# A nanobody against a Bacteroidota acetylglutamate kinase

The binder covers a patch of acetylglutamate kinase from Bacteroidota where a long loop runs into a helix, a surface that mixes acidic, basic and hydrophobic side chains.

The target, possibly one domain of the enzyme: MHLIYSFEKAGVLEDATDDNSVIRNINPLIYRSLKERQKVFAGMIPKLDNAFEAIRSGVSKVIIGKGEQLAELITGTAGTTITDAA

The starting nanobody: QVQLVESGGGLVQAGGSLRLSCAASGFTSSVWRMEWYRQAPGKEREGGEFSSSIGHGTRYADSVKGRFTISRDNAKNTVYLQMNSLKPEDTAVYYCNVLERDYNGYLTFYWGQGTQVTVSA

This is the structural model for those sequences.
């Protein structure tokens, strides 16, 4: 149903040099835009690719964030939420 | 609630110019970036930034570099896209996009409904 991907940052950063640039929600259009800007942390690309593959396979959403925030990731109050929603 | 309304589209002959507007309202905190996207008939919406923003990540796509210019009127909370030397391949629905930092410090994307631009040969 929901998957949580643990990461060293609080979520997907819009700017890899700014730890406060966490994006709340990412859908396929936003993901393509982020890749085109070539400023996404390269280690994040495989995690995002896997997240969208899980969504296509029936997972309702994937949440990416810090493992120490697990309770907040489960409740959706922290991290970046990945869906195919517009 | 954030609302974005695009306007200024229309029919123009190749070589002509148009100025698109994106009027923004309902923001509760600071704007991180504003961008223009476009979607041609039968194509996926061109992602990223084909024209520049006010804020982070200013750039122009090679296909429009030197022809399109983004600007902002802060008094009207409006972003403009000046489109010069238009070509038939610029025909598309043009969408305004805003990335805003919300009250929890997270960046959230908002989209307008789009405005049609048609460039005839």
């Amino acid at each position: 149903m929901h998957l949580i991907y643990s990461f060293e940052k609080a979520g997907v950063l819009e700017d890899a040099t700014d730890d406060n640039s966490v994006i709340r929600n990412i859908n396929p259009l936003i993901y393509r835009s982020l890749k085109e800007r070539q400023k996404v942390f390269a280690g994040m690309i495989p995690k995002l690719d896997n997240a969208f593959e899980a969504i296509r396979s029936g997972v309702s959403k994937v949440i990416i964030g810090k493992g120490e925030q697990l309770a907040e990731l489960i409740t959706g109050t922290a991290g970046t939420t990945i869906t195919d929603a517009a | 609630q954030v609302q974005l309304v695009e306007s200024g589209g229309g029919l123009v002959q190749a070589g002509g110019s148009l100025r698109l507007s994106c009027a923004a309202s309902g923001f509760t905190s600071s704007v991180w970036r504003m961008e223009w996207y476009r979607q041609a008939p039968g194509k996926e919406r061109e992602g990223g930034e084909f024209s520049s923003s006010i804020g982070h990540g200013t750039r122009y796509a090679d296909s429009v570099k030197g022809r399109f210019t983004i600007s902002r009127d802060n008094a009207k909370n409006t972003v403009y896209l000046q489109m010069n030397s238009l070509k038939p391949e610029d025909t598309a629905v043009y969408y305004c996009n805003v990335l805003e930092r919300d009250y929890n410090g997270y960046l959230t994307f908002y989209w307008g409904q789009g405005t049609q631009v048609t460039v005839s040969a």

Residues are numbered sequentially along each chain, not by an antibody scheme. At the outset, the nanobody's CDR3 lies along target residues 20 to 24, with Leu107 pairing backbone to backbone with target Val22 and Arg24. CDR1 meets target Glu14 and Arg37, and the framework leans on the helix near target Leu29, Arg32 and Ser33.

All structures here are predicted, and every effect comes from comparing modelled interfaces, not from experiment. Each design adds substitutions to the parent, the best nanobody up to that point.

1. Gly48→Val + Glu49→Ala + Thr108→Asp is predicted to strengthen binding. In CDR3, Thr108 only grazes target Arg24, whereas Asp108 rests against it and hydrogen-bonds to target Asn25, a sensible place for an acid. Framework Val48 and Ala49 make no steady contact. The nanobody also shifts, bringing Phe50 onto target Arg37 and Val40 and the Gly47 backbone to target Glu36, while a few earlier contacts lapse. No single substitution can take the credit, and all three pass into the new parent.

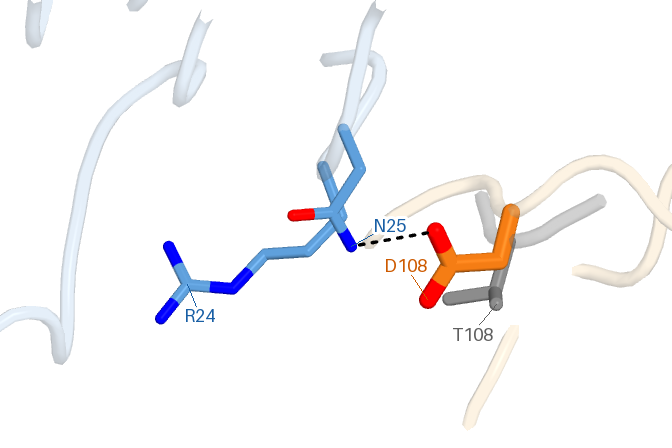
Thr108→Asp beside target Arg24 and Asn25, with the old side chain gray, the new one orange and the target's residues blue. Throughout, dashed lines are the polar contacts of just the one model drawn; only those that persist from model to model count as bonds in the text.

2. Ile54→Ser leaves computed binding about the same. In CDR2, Ile54 lies against target Asp15; the smaller serine loses touch, and Trp32 drops its hydrogen bond to target Glu14. This parent seems able to spare those contacts, and it is kept.

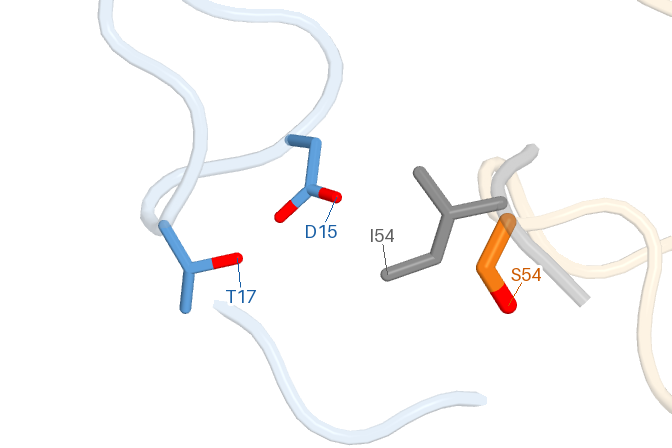
Ile54→Ser with target Asp15 and Thr17.

3. With Phe50→Gln + Ser53→Gly + Asp108→Ala, computed binding goes down sharply. The CDR2 ring at 50 covers target Arg37, Val40 and Phe41, but glutamine reaches only Phe41. Gly53 gives up the serine's hydrogen bond to target Glu14, and Ala108 lets go of target Arg24 and Asn25. The pose moves as well, and the blame cannot be apportioned. The parent stands.

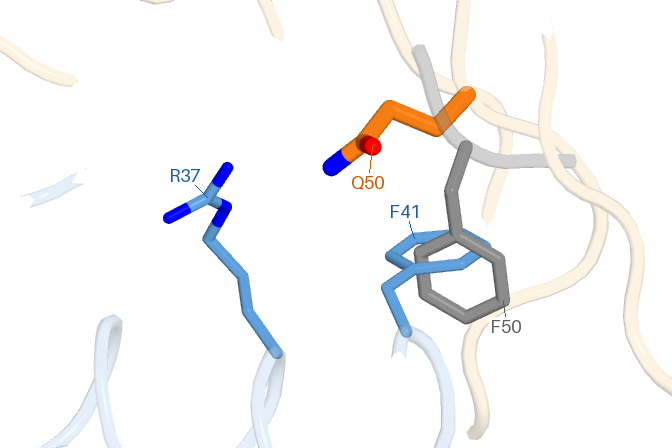
Phe50→Gln near target Arg37 and Phe41, with the old binder laid onto the new pose.

4. Phe50→Tyr is predicted to be harmless, though no improvement. Tyrosine covers the same target Arg37, Val40 and Phe41, suggesting that the ring does the work and the hydroxyl adds little. The salt bridge from framework Glu44 to target Arg32 disappears without evident cost. Phe50 stays.

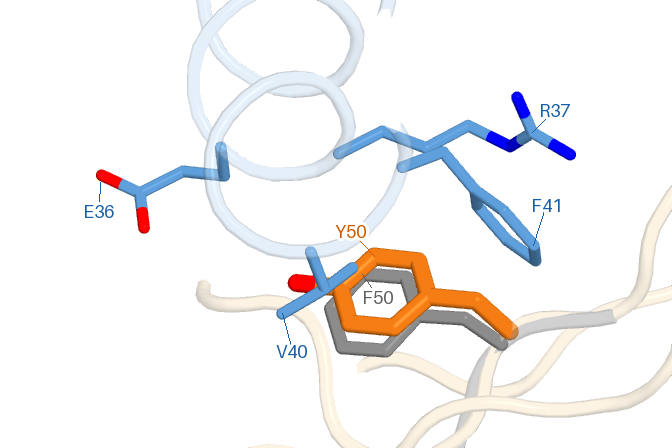
Phe50→Tyr among target Glu36, Arg37, Val40 and Phe41.

5. Ser51→Ile is predicted to destabilize the complex severely. This CDR2 serine takes part in a backbone hydrogen bond with target Arg37, while isoleucine merely brushes target Phe41. Gly47 also loses its bond to target Glu36, and Arg101 its salt bridge to target Asp18. A bulky, branched side chain probably disturbs how this strand sits against the helix, and it is not kept.

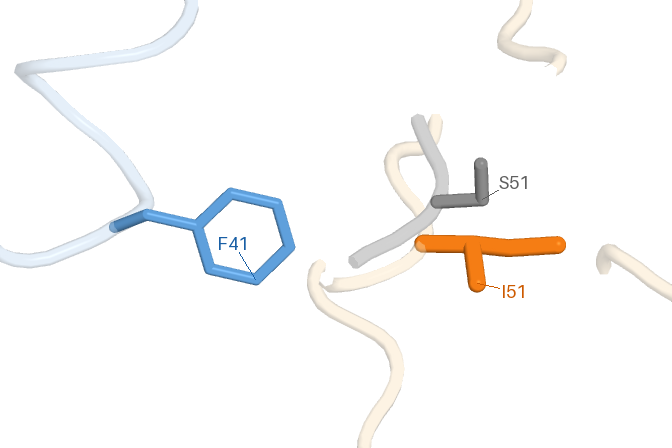
Ser51→Ile near target Phe41.

6. For Ile54→Val, the predicted effect is negligible. One carbon shorter, valine only just reaches target Asp15, and the Glu44 salt bridge to target Arg32 again drops out. As with serine, this parent tolerates less contact at 54, and it carries on unchanged.

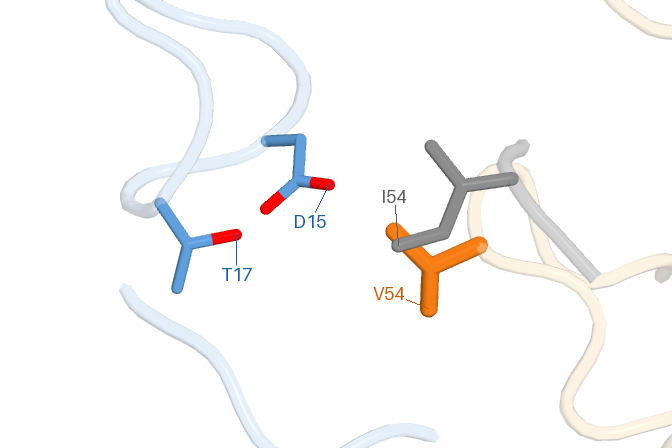
Ile54→Val with target Asp15 and Thr17.

7. Phe109→Leu makes no real difference to computed binding. In CDR3, Phe109 spans the hydrophobic patch of target Ile23, Ile30 and Leu34, of which leucine retains just Ile30. New contacts may compensate, with Asp102 forming a salt bridge to target Arg24 and Leu107 reaching target Val22. The parent keeps its phenylalanine.

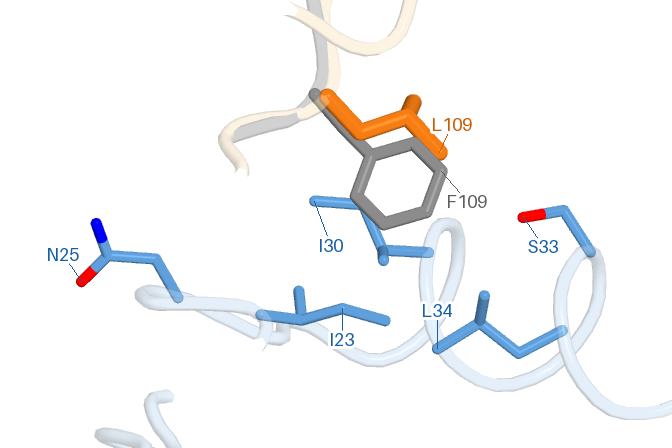
Phe109→Leu beside target Ile23, Asn25, Ile30, Ser33 and Leu34.

8. The predicted effect of Leu99→Val is positive. Leu99 of CDR3 presses against target Glu14, whereas valine has no steady contact, so the benefit looks indirect. Asp102 now pairs with target Arg24, Leu107 meets target Val22 and Glu35 settles against target Arg37, although Asp108 loses its hydrogen bond to target Asn25. Trimming a greasy side chain beside a carboxylate may let the surrounding residues seat better. Val99 is carried forward.

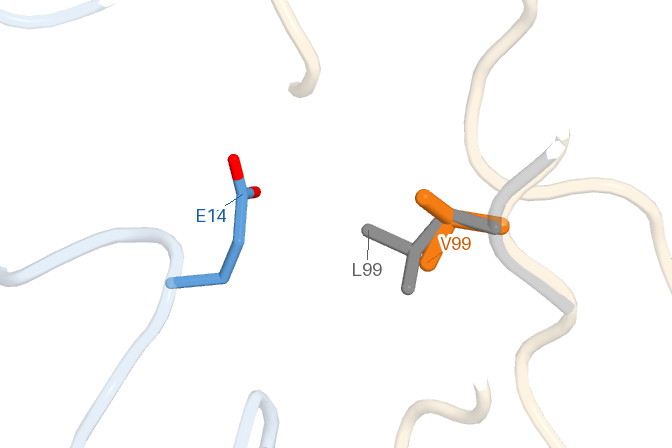
Leu99→Val next to target Glu14.

9. Arg101→Gln is predicted to be very harmful. This CDR3 arginine forms a salt bridge with target Asp18 and lies against target Asn20; with glutamine, the nanobody cannot be placed reliably at all. The shorter, neutral amide cannot replace the charge pair, which probably anchors this end of the loop. Arg101 is retained.

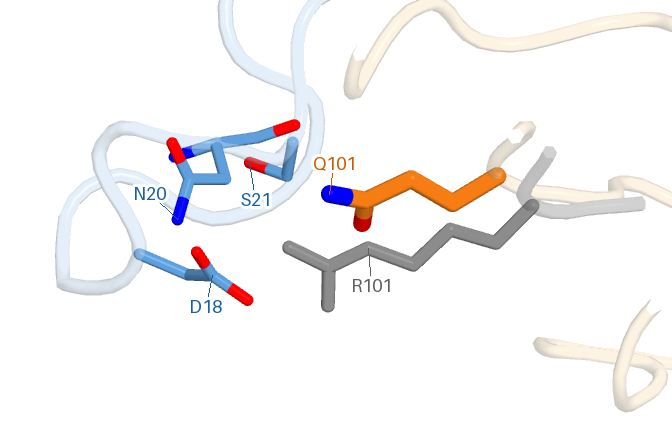
Arg101→Gln near target Asp18, Asn20 and Ser21, with the variant laid onto the earlier design's pose.

10. Phe50→Gln + Leu107→Val + Phe109→Met is predicted to weaken binding greatly. Gln50 again holds only target Phe41, abandoning Glu36, Arg37 and Val40. Val107 preserves the backbone pairing but no longer packs against target Val22, and Met109 misses target Ile30. Hydrophobic cover thins on helix and loop alike. Gln50 is shared with design 3, which makes it a suspect without isolating it. The parent is unchanged.

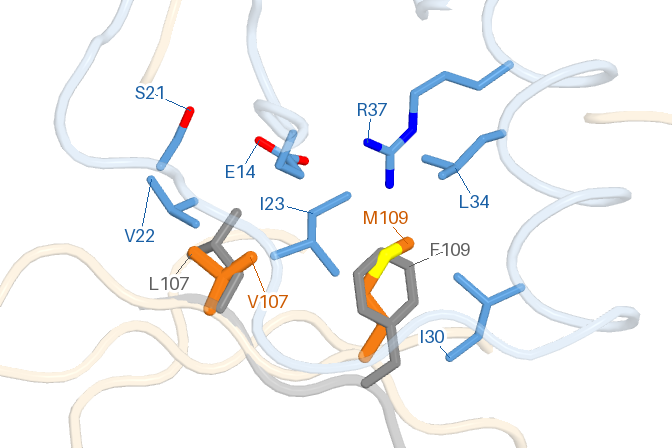
Leu107→Val + Phe109→Met with target Glu14, Ser21, Val22, Ile23, Ile30, Leu34 and Arg37.

11. With Ala49→Ser, computed binding goes up. Neither residue at this framework position makes steady contact with the target. The differences appear in CDR3, where Gly105 gains backbone hydrogen bonds with target Ser21 and Val22, and Arg101 bonds to the backbone of target Asn20. The contacts do not reveal how the hydroxyl brings this about. Ser49 joins the parent.

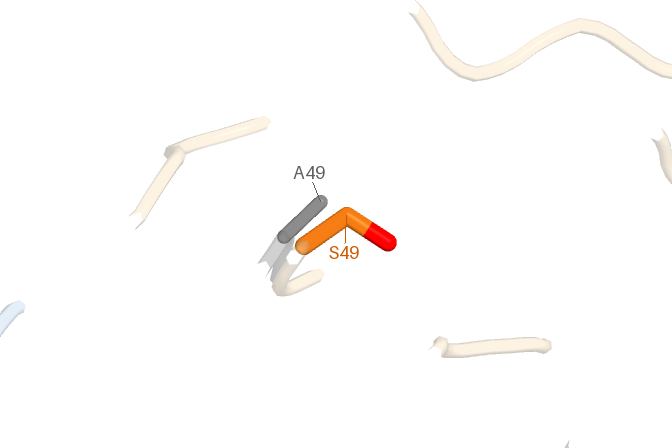
Ala49→Ser, with no target residue close enough to be drawn.

12. Ile54→Ser, on the current parent, is predicted to weaken binding drastically. The contact with target Asp15 vanishes as in design 2, but now the Gly105 backbone bonds to target Ser21 and Val22 go too, and a regained Glu44 salt bridge to target Arg32 does not make up for it. The value of Ile54 apparently depends on its background, perhaps because it steadies the closer CDR3 fit. Isoleucine stays.

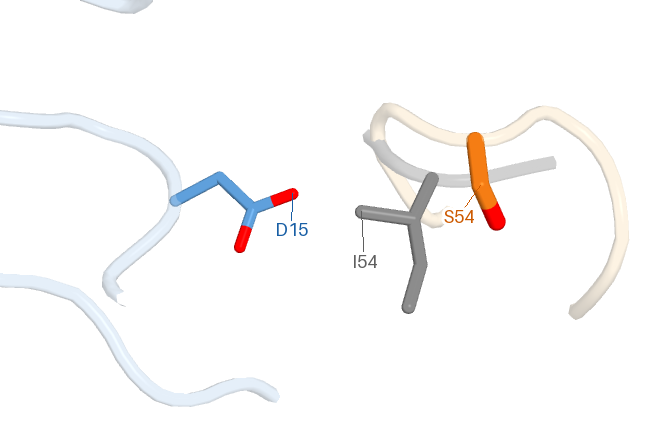
Ile54→Ser beside target Asp15.

13. Ser29→Gly is predicted to be neutral. This CDR1 position has no steady contact with the target before or after, and glycine's extra flexibility seems neither to help nor to hurt. The parent keeps Ser29.

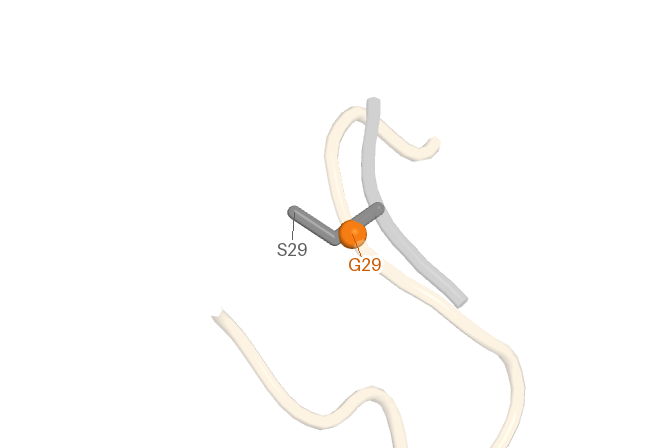
Ser29→Gly, with no target residue near enough to be drawn.

14. For Phe50→Arg + Ser51→Ile + Arg101→Gln, the predicted effect is strongly negative. No dependable pose emerges, so there are no new contacts to read. Ile51 and Gln101 were each very damaging alone, and Arg50 would put a positive charge where the ring covers target Arg37, though its share is unknown. None is adopted.

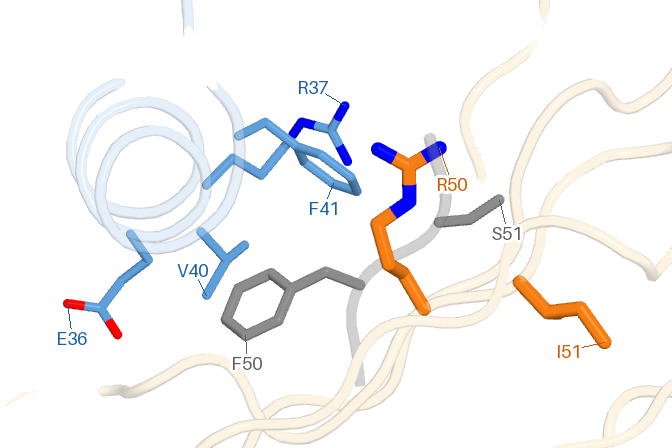
Phe50→Arg + Ser51→Ile near target Glu36, Arg37, Val40 and Phe41, with the variant laid onto the earlier design's pose.

15. Computed binding goes down with Asp108→Arg. In this parent the aspartate forms a salt bridge with target Arg24. Arginine still lies against that residue, but sets like charges side by side. The Asp102 bridge to Arg24 and the Gly105 backbone bonds are also lost, consistent with repulsion loosening CDR3. Asp108 remains.

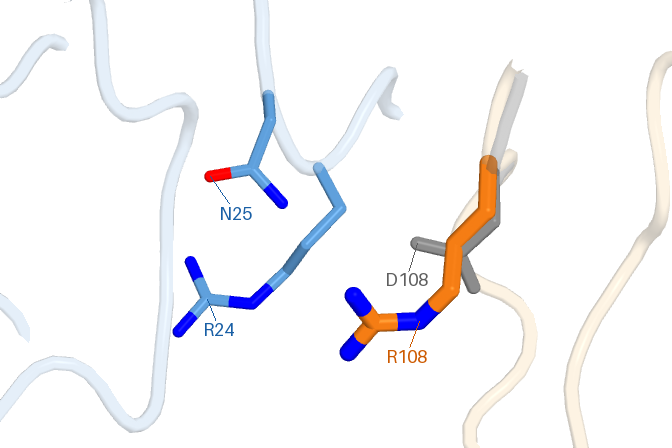
Asp108→Arg beside target Arg24 and Asn25.

16. Phe50→Leu + Ser52→Leu + Ser53→Gln is predicted to destabilize the complex badly. Leu50 keeps target Arg37 and Phe41 but not Glu36 or Val40. Leu52 meets target Phe41 just as serine did, and Gln53 loses the serine's faint contacts. Gly105 again comes unpaired. Losing the ring and crowding CDR2 are both plausible causes, and the parent is retained.

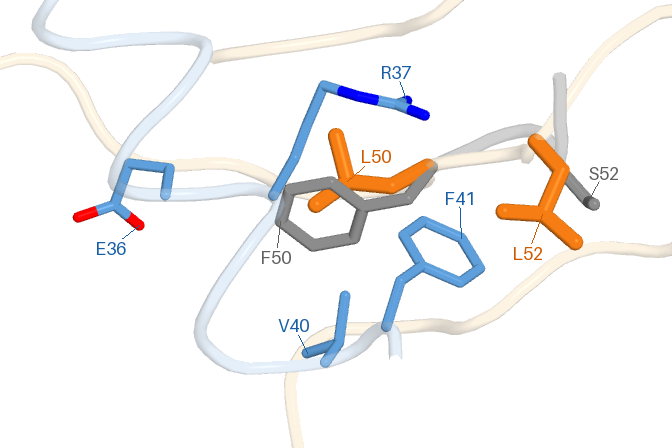
Phe50→Leu + Ser52→Leu facing target Glu36, Arg37, Val40 and Phe41.

17. Glu46→Asp + Tyr106→Ile + Asp108→Gln is predicted to be harmful. Framework Asp46 gains a salt bridge to target Arg32 but sits near the like-charged target Glu36. In CDR3, Ile106 keeps target Val22 and Arg24, yet lacks the tyrosine's reach to target Ala78 and its hydrogen bond to the Gly79 backbone. With neutral Gln108, target Arg24 loses its salt bridges to positions 108 and 102. The losses seem to outweigh the gain, and the parent stands.

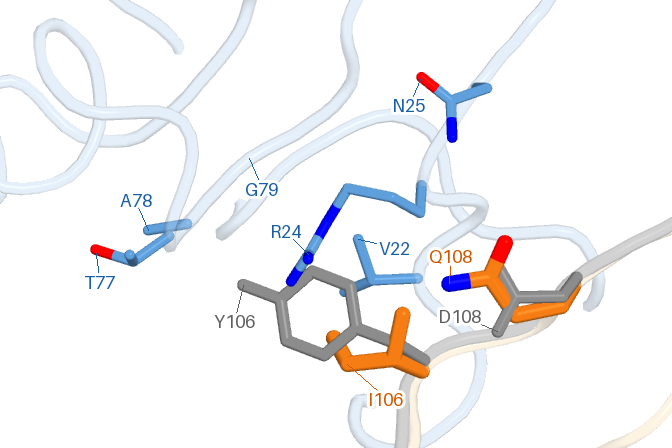
Tyr106→Ile + Asp108→Gln with target Val22, Arg24, Asn25, Thr77, Ala78 and Gly79.

The best nanobody overall is design 11, which differs from the start by Gly48→Val + Glu49→Ser + Leu99→Val + Thr108→Asp. It is predicted to bind far more strongly than the starting design, through a confidently modelled interface.

Its sequence: QVQLVESGGGLVQAGGSLRLSCAASGFTSSVWRMEWYRQAPGKEREGVSFSSSIGHGTRYADSVKGRFTISRDNAKNTVYLQMNSLKPEDTAVYYCNVVERDYNGYLDFYWGQGTQVTVSA

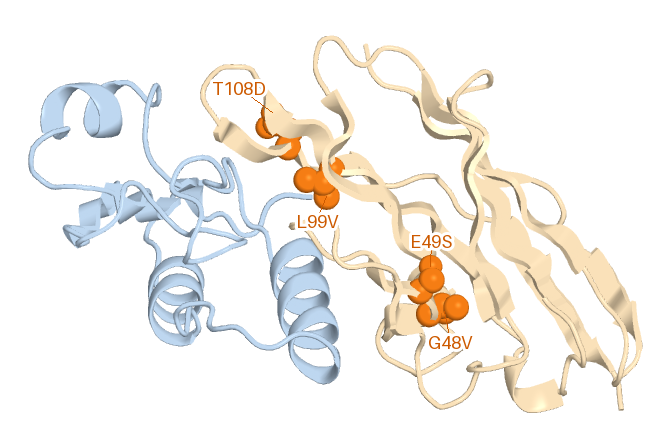
The whole final complex, with the target pale blue, the binder pale orange and the side chains that differ from the start as orange spheres.

Along the target's loop, the predictions favor a CDR3 that pairs backbone to backbone through Gly105 and Leu107 and complements the charges on either side: arginine at 101 for target Asp18, and aspartates at 102 and 108 for target Arg24. Tyr106 extends that hold to target Ala78 and Gly79. Position 109 suits a hydrophobic side chain over target Ile23, Ile30 and Leu34, with leucine doing about as well as phenylalanine. Nearby, the nanobody's Trp32 and Arg33 hold target Glu14 and its Glu35 pairs with target Arg37, though these positions were never varied.

On the helix, the predictions favor an aromatic ring at binder position 50, over target Arg37, Val40 and Phe41, with a small serine beside it at 51. They also prefer Ser49 and Val99, which act without steady contact, and Ile54 once those are in place. They argue against removing the charge at 101, putting a positive charge at 108 or adding branched bulk at 51, and against assuming that a substitution tolerated in one parent will be tolerated in the next.